Redesigning an antibody against a 2Fe-2S iron-sulfur cluster-binding protein

Our target is the 2Fe-2S iron-sulfur cluster-binding protein from Photobacterium phosphoreum, or possibly one domain of it.

Target sequence: MWQLKIRAVSAFTVIASQAGSEVEFSVRAKQSLLDAIRAQGLRLDSACEIGTCGRCKVTYSGDVDHRDSVLSARERQTYMTPCVSRAKSGVLKLELA

Starting antibody, heavy and light variable domains, each numbered sequentially as shown: VH: QVQLVQSGAEVKKPGSSVKVSCKASGGSLSKSHISWVRQAPGQGLEWMGWIYPAYGTTNYAQKFQGRVIITADESSNTAYMELNSLKSEDTAVYYCAKNQRLYDSSSSGYDIYVLGIWGQGTMVTVSS VL: DIVLTQTPLSLPVSLGDQASISCRSSQSLLDSNGNTYLHWYLQKPGQSPKLLIYKVSNRASGVPDRFSGSGSGTDFTLKISRVEAEDLGVYFCSQTLTYLRETFGAGTKLELK

Backbone model:
């Protein structure tokens, strides 16, 4: 069983849109992007929350450190998994359903 | 299973403030939305706002914006609701409730969140 | 804002009667994900509300099968096939299409004739 390890983790900024609204928020170094999205009151479905099912995947733009084990290389061009994945640098923009 | 226990009844004068506590046992509040809902005598249920304790983020109903402050203390596993500038129409039972995720195989894997776990309620009476 | 209108506001019954309570929404509660976000709560005298039915027709844990929900879109019904004394109280429909901002109907008081 692989242990998930947080490497070189820092806070980053997200601009998330959902239902025609946009919100900007920080993700703390010790907290997951999924938790931060939920803390804003934004809807995001999940199941495994360990990067193996892909239920939490969202459309993004920005530089992502993909830490999931479920998305293909092609899918990662469009999608990222907030439950385990983070921005590498800059601002991460998300489009939530 | 999580249980929510609230502080006791309070009698307050108009213009004062009240702070009601909601302590959880049997599970953590940190990664849950904790809502406050009130019910005036003989009336329906009125949502006031929520907090997500892990981040301290809140969302308030417009009617209470500027008068309500919802906080949480992760170390004591307790949420708080403070209502300021009390008026007689604020006389009500105040409930905390946890947004509970429900699994249902017919939901096509989508999360369903409802107020599934409620505290016992706290009567706040505002009288001169 | 989504308005839920319950009828009747008071429903006098005898024990053993069938009871039927309606909830009408100002807009469809069907989401694009195929789920309908209409729920029912029972508040017994002196108690906090308890979830009874979620997503129109699914009974919460421990809820007897004499309770059933039905409906779609904007029109919903809660039925109790044989009213028992423990069923008395106020029934609220609610919606969660507005995520985390659950709103409630005005309630229907189920009471003895």
């Amino acid at each position: 069983m692989w242990q998930l390890k947080i490497r070189a983790v820092s806070a980053f900024t997200v601009i998330a849109s959902q239902a025609g609204s946009e919100v900007e928020f920080s993700v703390r170094a010790k907290q997951s992007l999924l938790d931060a999205i939920r803390a804003q009151g934004l809807r995001l479905d999940s199941a495994c929350e360990i990067g193996t099912c892909g239920r939490c995947k969202v459309t993004y733009s920005g530089d992502v450190d993909h830490r999931d084990s479920v998305l293909s290389a092609r899918e990662r061009q469009t999608y990222m998994t907030p439950c385990v994945s983070r921005a590498k640098s800059g601002v991460l923009k998300l489009e939530l359903a | 299973q999580v249980q929510l226990v609230q502080s006791g009844a309070e009698v307050k004068k108009p213009g004062s403030s009240v702070k009601v506590s909601c302590k959880a046992s049997g599970g953590s509040l940190s990664k849950s939305h904790i809502s406050w809902v009130r019910q005036a005598p003989g009336q329906g249920l009125e949502w006031m706002g929520w907090i997500y304790p892990a981040y301290g983020t809140t969302n308030y109903a417009q009617k209470f914006q500027g008068r309500v402050i919802i906080t949480a203390d992760e170390s004591s596993n307790t949420a708080y609701m403070e209502l300021n500038s009390l008026k007689s129409e604020d006389t009500a039972v105040y409930y905390c409730a946890k947004n509970q995720r429900l699994y249902d195989s017919s939901s096509s894997g989508y999360d369903i969140y409802v107020l599934g776990i409620w505290g016992q309620g706290t009567m706040v009476t505002v009288s001169s | 804002d989504i308005v839920l209108t319950q009828t009747p506001l008071s429903l006098p019954v005898s024990l053993g009667d069938q009871a039927s309570i309606s909830c009408r929404s100002s807009q469809s509660l069907l989401d694009s994900n195929g789920n309908t976000y209409l729920h029912w709560y029972l508040q017994k005298p002196g108690q906090s509300p308890k979830l009874l039915i979620y997503k129109v027709s699914n009974r919460a844990s421990g809820v007897p099968d004499r309770f059933s929900g039905s409906g779609s879109g904007t029109d919903f019904t809660l039925k109790i096939s044989r009213v028992e004394a423990e069923d008395l109280g106020v029934y609220f429909c609610s919606q969660t299409l507005t995520y985390l901002r659950e709103t409630f109907g005005a309630g229907t008081k189920l009471e003895l004739k």

The structures are computed models, and every effect I describe was judged by computation on the interface, not measured at the bench.

Round one put leucine in place of heavy Tyr55, in the second heavy-chain loop (CDR-H2). That tyrosine hydrogen-bonded to target Gln31 and packed against target Gln31, Ala36 and Ala39. A quick pass on this mutation: it was predicted to hurt binding badly, so the parent sequence stayed. The model gave no placement we could trust, so there were no new contacts to read. One plausible factor is that leucine cannot replace tyrosine's hydrogen bond.

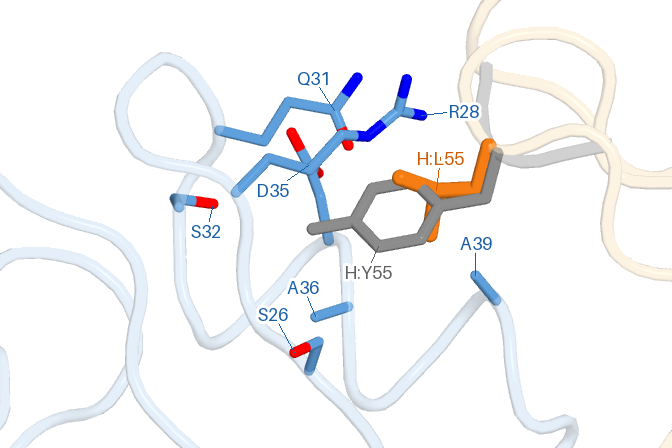
Leucine in place of heavy Tyr55 (old side chain gray, new one orange, target residues blue), laid onto the earlier design's pose, with target Gln31, Asp35, Ala36 and Ala39 among the residues drawn. Only one of the repeated predictions is pictured each time, with dashes for its possible hydrogen bonds; a bond that most other predictions lack is treated as absent in the text.

Next, in the same loop, alanine in place of heavy Thr57. The threonine side chain hydrogen-bonded to the backbone of target Ala39. Against the target, the alanine form was predicted to perform far worse than the parent sequence, and it was dropped. Again the model settled on no reliable pose. Alanine has no hydroxyl, so the loss of that hydrogen bond probably mattered.

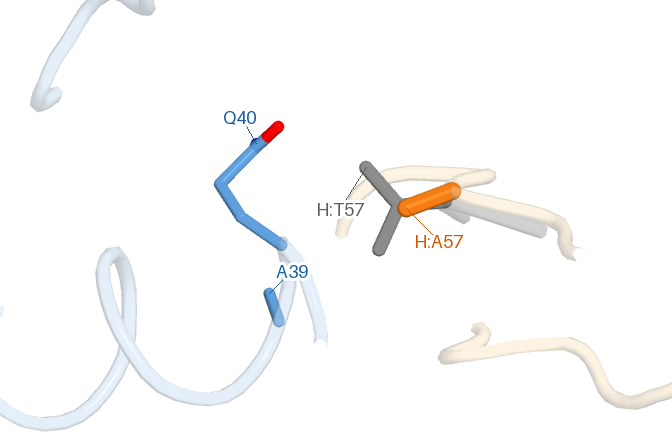
Alanine in place of heavy Thr57, with target Ala39 and Gln40.

The third round paired two mutations: asparagine in place of heavy His33, in the first heavy-chain loop (CDR-H1), and tryptophan in place of heavy Tyr113, in the third (CDR-H3). His33 packed on target Arg38 and hydrogen-bonded to its backbone, while Tyr113 made only slight contact with that arginine. The double variant was predicted to lose a great deal of affinity, so the parent stood. With no dependable pose, the contacts could not tell us why, or which mutation was responsible.

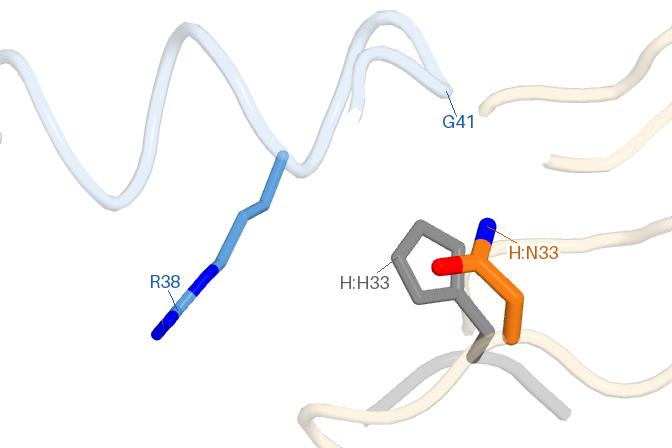
Asparagine in place of heavy His33, with target Arg38 and Gly41.

Another pair followed: glutamate in place of heavy Tyr52, in CDR-H2, and tyrosine in place of heavy Gly109, in CDR-H3. Tyr52 packed on target Arg38 and Ala39; Gly109 used its backbone to hydrogen-bond to target Arg55. Carrying both, the binder was predicted to form a far weaker interaction than the parent sequence, which we kept. No trustworthy pose emerged. Losing an aromatic surface at 52 may have contributed, but the pair cannot be separated.

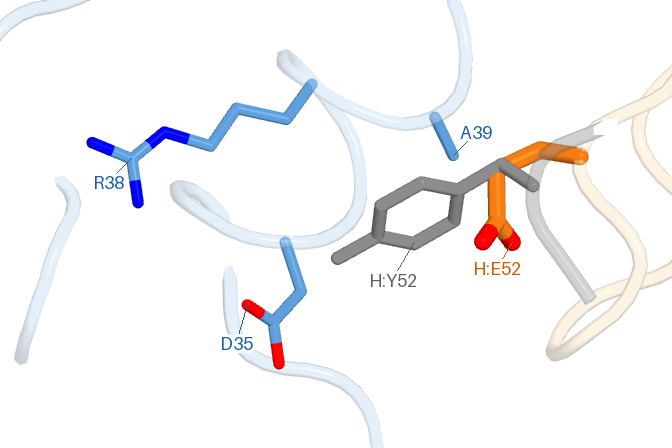
Glutamate in place of heavy Tyr52, with target Asp35, Arg38 and Ala39.

Then a quieter position: alanine in place of heavy Val114, in CDR-H3, where valine had no lasting contact with the target. Predicted binding strength was far higher than for the parent sequence, so alanine was carried forward. Alanine touched nothing steadily either. The changes lay elsewhere: heavy Tyr55 exchanged its hydrogen bond to target Gln31 for one to target Asp35, heavy Thr57 packed on target Ala39, and heavy Tyr113 packed on target Arg43. Perhaps the smaller side chain let the loop settle differently, but the contacts alone don't explain so large a gain.

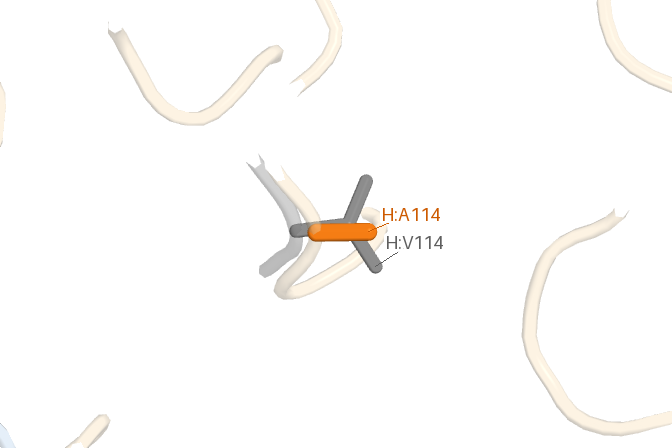
Alanine in place of heavy Val114, with the old binder laid onto the new pose and no target residue close enough to be drawn.

With that new parent, we evaluated aspartate in place of heavy Tyr113. The tyrosine now packed on target Arg43 and hydrogen-bonded to the backbone of target Leu44 and to target Asp45. The resulting binder was predicted to be looser than the parent, and it was set aside. Aspartate did form a salt bridge with target Arg43, but the tyrosine's other contacts went, as did the salt bridge from light Asp31 to the same arginine. One new charge pair probably did not make up for the lost aromatic packing and hydrogen bonds.

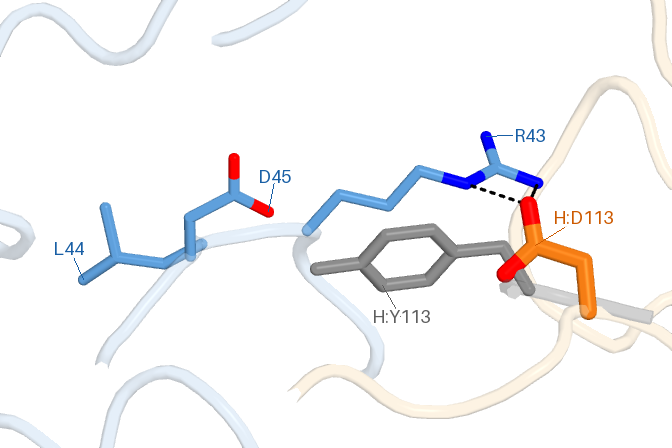
Aspartate in place of heavy Tyr113, with target Arg43, Leu44 and Asp45.

We returned to heavy Tyr55 with histidine. In this parent, the tyrosine packed on target Arg28, Gln31 and Asp35, and hydrogen-bonded to Asp35. A quick pass on histidine: predicted to hurt binding, so not kept. Histidine itself looked busy, hydrogen-bonding to target Arg28, Gln31 and Asp35 and packing on Gln31 and Ala39. But heavy Lys31 lost its salt bridge with target Asp35, which may have outweighed those polar gains.

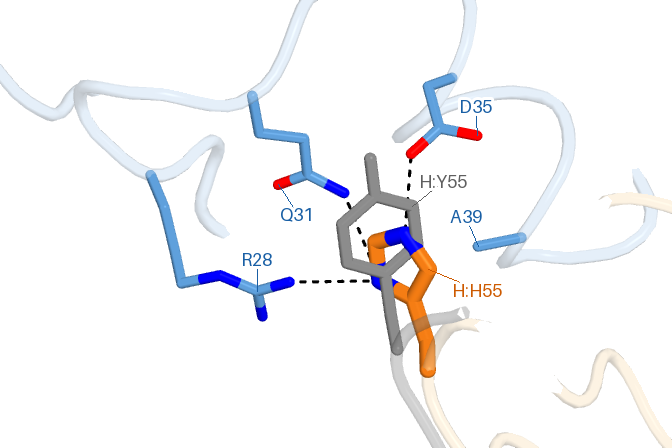
Histidine in place of heavy Tyr55, with target Arg28, Gln31, Asp35 and Ala39.

The next round combined arginine in place of heavy Lys31, in CDR-H1, with leucine in place of heavy Tyr55. Lys31 packed on target Asp35 and formed a salt bridge with it; Tyr55 had the contacts just described. Against the target, the double mutant was predicted to perform better than the parent sequence, and both mutations were carried forward. Arginine made salt bridges with target Asp35 and Glu49, despite sitting near the like-charged target Arg38. Leucine packed on target Gln31, Asp35 and Ala39. A positive charge facing two acids is a sensible match, and leucine suits the nonpolar Ala39. The credit stays shared, though: leucine had failed alone, but in an earlier parent.

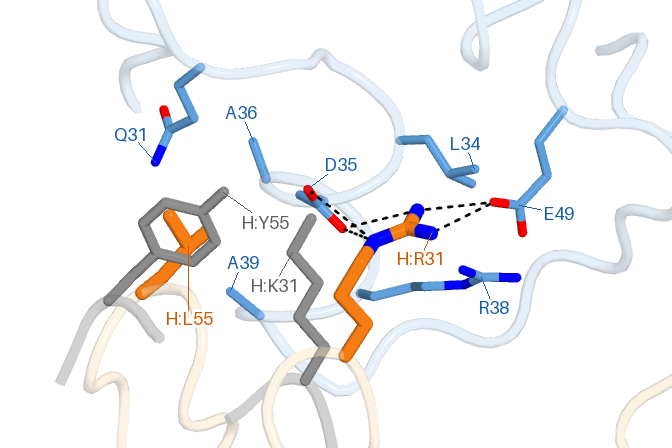
Arginine in place of heavy Lys31 and leucine in place of heavy Tyr55, with target Gln31, Asp35, Ala39 and Glu49 among the residues drawn.

From there, we tried lysine in place of heavy Arg101, in CDR-H3, together with asparagine in place of light Leu97, in the third light-chain loop (CDR-L3). Arg101 hydrogen-bonded to the backbone of target Ser46, near the like-charged target Arg38. Leu97 packed on target Ala19, and its backbone hydrogen-bonded to target Arg43. The pair was predicted to keep the parent's affinity, about the same, and was not adopted. Lysine only grazed Ser46, while asparagine kept the backbone bond but not the packing. Heavy Arg31 gained contacts as heavy Asp111 lost its salt bridge with target Arg38, so gains and losses may have balanced.

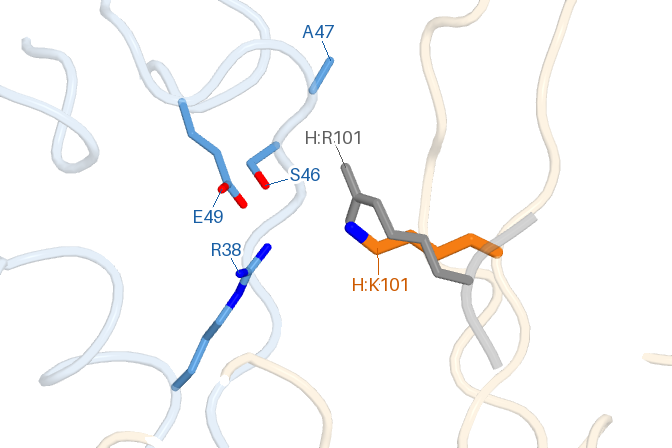
Lysine in place of heavy Arg101, with target Arg38, Ser46, Ala47 and Glu49.

Staying in CDR-L3, we put glutamine in place of light Tyr99, which packed on target Ser21 and Leu42. Carrying glutamine, the binder was predicted to interact more strongly with the target than the parent did, and it became the new parent. Glutamine packed on target Val23 and Gly41, and its side chain hydrogen-bonded to the backbone of target Gln40. That polar contact, which tyrosine had lacked, is a likely reason for the gain.

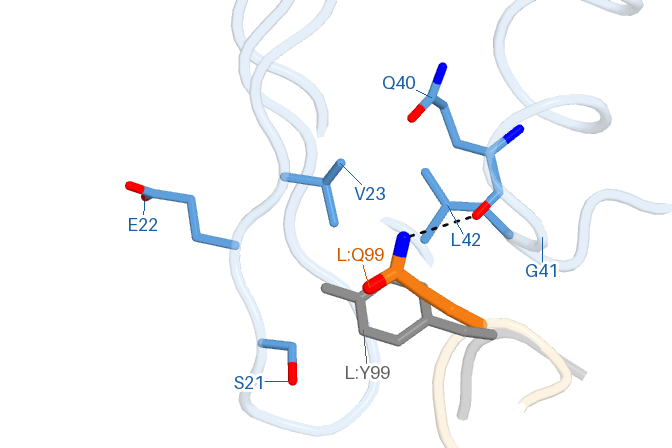
Glutamine in place of light Tyr99, with target Ser21, Val23, Gln40, Gly41 and Leu42 among the residues drawn.

Heavy Gly109 came up again, this time as phenylalanine, alongside tyrosine in place of light Thr96. Gly109 still made its backbone hydrogen bond to target Arg55, and Thr96 made one to target Arg43. Predicted binding strength was far lower than for the parent sequence, which we retained. Tyrosine at 96 kept its backbone bond. Phenylalanine lost the one to Arg55 and only brushed its neighbours. A bulky nonpolar ring may sit poorly among target Arg38, Glu49 and Arg55, though the two mutations were never separated.

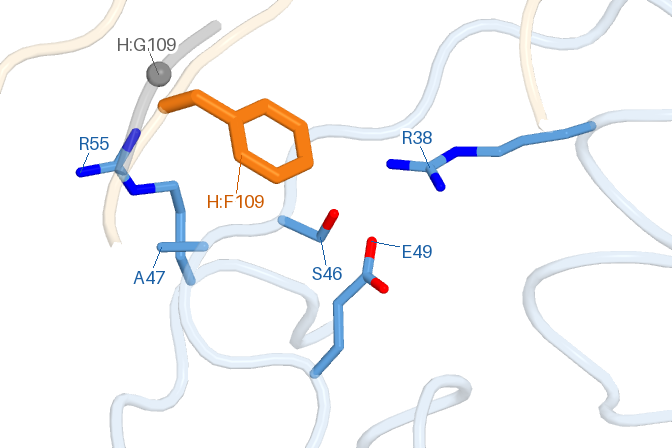
Phenylalanine in place of heavy Gly109, with target Arg38, Ser46, Ala47, Glu49 and Arg55.

The following round evaluated aspartate in place of heavy His33 with tryptophan in place of light Gln99. His33 hydrogen-bonded to the backbone of target Arg38; Gln99 had the contacts we had just gained. The result was predicted to be a far looser binder than the parent, and neither mutation was kept. The whole binder moved: aspartate paired with target Lys93, tryptophan packed on target Val91, and heavy Arg31 lost its salt bridge with target Glu49. The new contacts apparently did not repay the old ones, but we cannot say which mutation drove the shift.

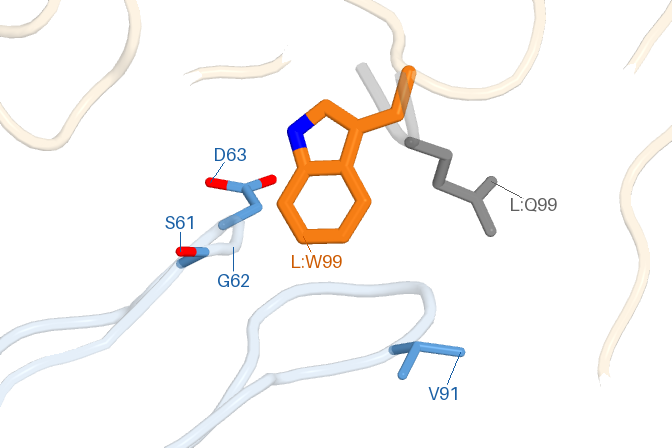
Tryptophan in place of light Gln99, with the old binder laid onto the new pose and target Ser61, Gly62, Asp63 and Val91 drawn.

Now serine in place of heavy Trp50, in CDR-H2. The tryptophan packed on target Ala39, Gln40 and Gly41. A quick pass on serine: predicted to hurt binding, so tryptophan stayed. Serine held no steady contact, and light Gln99 lost its hydrogen bond to the Gln40 backbone. Serine is probably too small to replace that broad aromatic surface.

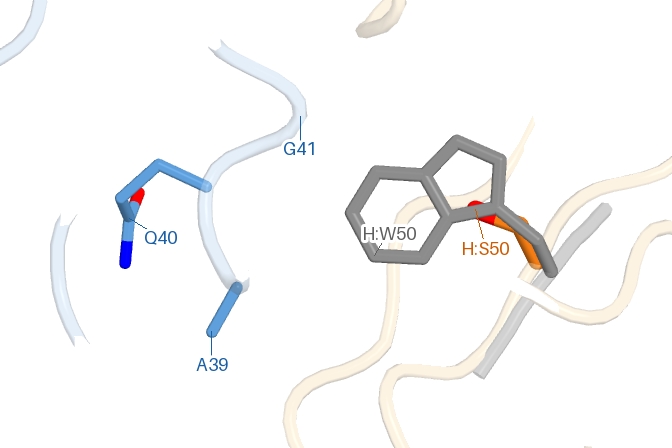
Serine in place of heavy Trp50, with target Ala39, Gln40 and Gly41.

Light Leu97 returned, this time as tryptophan. Leucine packed on target Ala19, with its backbone hydrogen-bonded to target Arg43. Against the target, the tryptophan form was predicted to perform about on a par with the parent sequence, which was left unchanged. Tryptophan kept both contacts and also packed on Arg43. The extra aromatic surface seemingly added little.

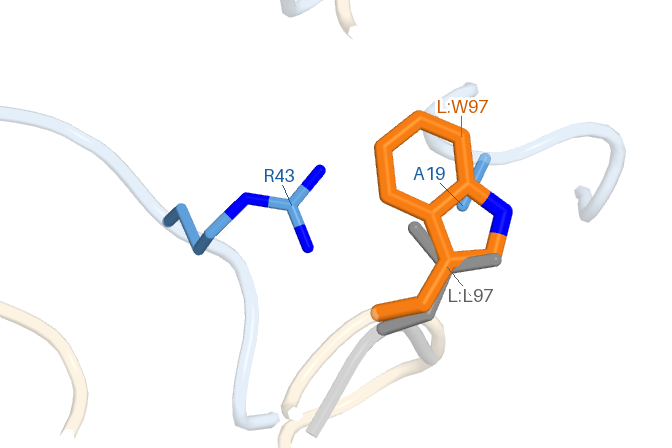
Tryptophan in place of light Leu97, with target Ala19 and Arg43.

In the first light-chain loop (CDR-L1), we put leucine in place of light Asp31, which packed on target Ala97. This variant was predicted to keep roughly the parent's affinity, and we did not carry it forward. Leucine packed on target Ala19 instead, while light Tyr37 lost its hydrogen bond to target Arg43. One small nonpolar contact had replaced another, which may be why little changed.

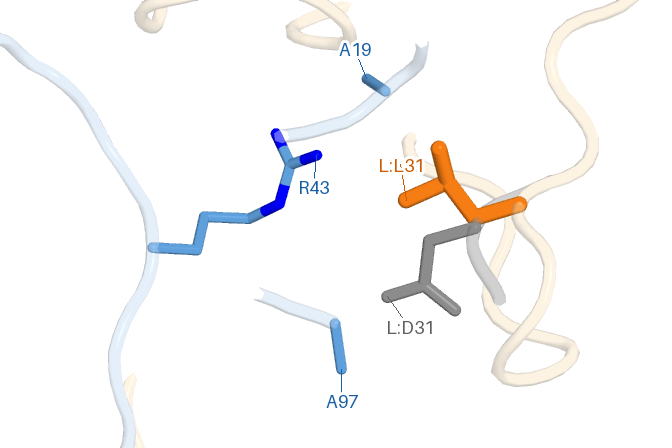
Leucine in place of light Asp31, with target Ala19, Arg43 and Ala97.

Back in CDR-H3, we tried arginine in place of heavy Ser107, which made only slight contact with target Arg55. Carrying arginine, the binder was predicted to match the parent's interaction closely, and the parent stayed. Arginine found no steady contact. With a like-charged arginine as the nearest target residue, it probably had little to gain.

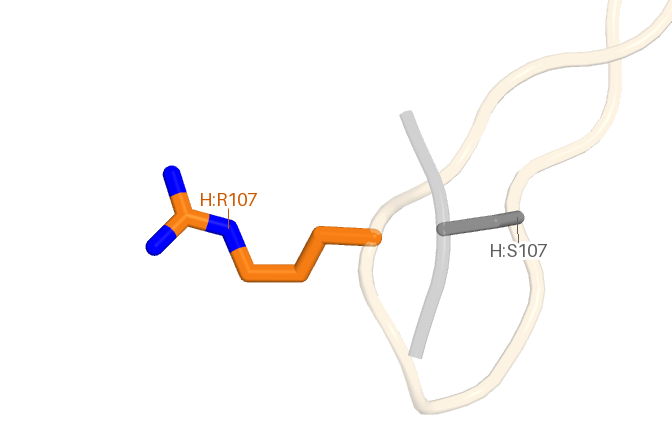
Arginine in place of heavy Ser107, with the old binder laid onto the new pose and no target residue close enough to be drawn.

Then came isoleucine in place of heavy Arg31, paired with glutamate in place of light Asp31. Arg31 held salt bridges with target Asp35 and Glu49; light Asp31 packed on target Ala97. Predicted binding strength was far lower than for the parent sequence, so neither was kept. Glutamate gained a salt bridge with target Arg43 and packed on target Gln18 and Ala97, but isoleucine just skimmed Asp35. An uncharged side chain cannot pair with those acids, which is the likelier cause, though the mutations were made together.

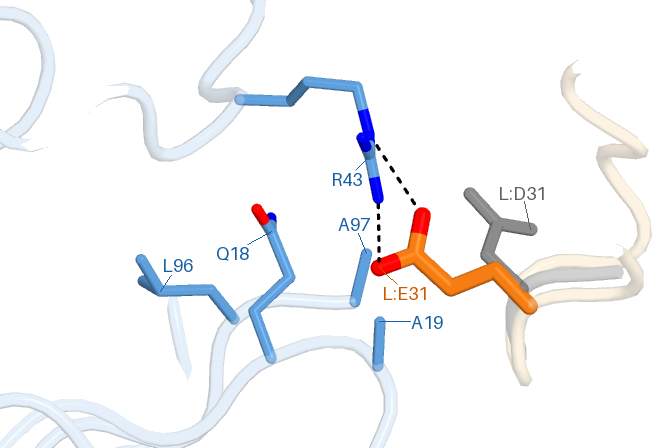
Glutamate in place of light Asp31, with target Gln18, Arg43, Leu96 and Ala97 among the residues drawn.

The best design overall was therefore the parent from the glutamine round. It carries arginine at heavy 31, leucine at heavy 55, alanine at heavy 114 and glutamine at light 99, and it was predicted to bind far better than the starting antibody.

Final antibody, heavy and light variable domains: VH: QVQLVQSGAEVKKPGSSVKVSCKASGGSLSRSHISWVRQAPGQGLEWMGWIYPALGTTNYAQKFQGRVIITADESSNTAYMELNSLKSEDTAVYYCAKNQRLYDSSSSGYDIYALGIWGQGTMVTVSS VL: DIVLTQTPLSLPVSLGDQASISCRSSQSLLDSNGNTYLHWYLQKPGQSPKLLIYKVSNRASGVPDRFSGSGSGTDFTLKISRVEAEDLGVYFCSQTLTQLRETFGAGTKLELK

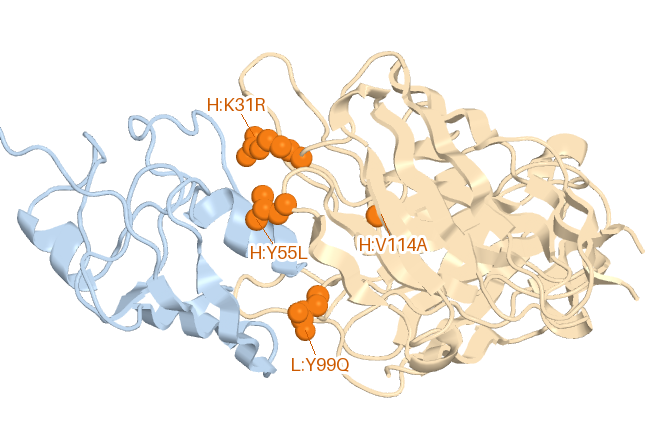
The whole final complex, with the target pale blue, the binder pale orange, and the side chains that differ from the start shown as orange spheres.

So what does this target seem to want? The predictions favor a positive side chain at heavy 31, facing target Asp35 and Glu49, with arginine the form in the best design. They favor a broad aromatic at heavy 50 and a threonine at heavy 57 that can reach Ala39. Heavy 55 depends on its surroundings: leucine did well beside Arg31 but poorly in the original antibody, and histidine's extra hydrogen bonds did not help. At heavy 113, tyrosine was favored over aspartate, and at light 99, glutamine over tyrosine.

Some lessons are less certain. Keeping His33, Tyr52 and Gly109 in the heavy chain looks prudent, but every replacement there was tested with a partner. Small alanine at heavy 114 was strongly favored, for reasons the contacts don't show. Light 31, light 97 and heavy 107 appear tolerant, so they are poor places to look for large gains. Above all, the predictions advise against giving up the charge at heavy 31 or the aromatic surface at heavy 50, and against assuming that a new salt bridge or hydrogen bond will pay for the contacts it displaces.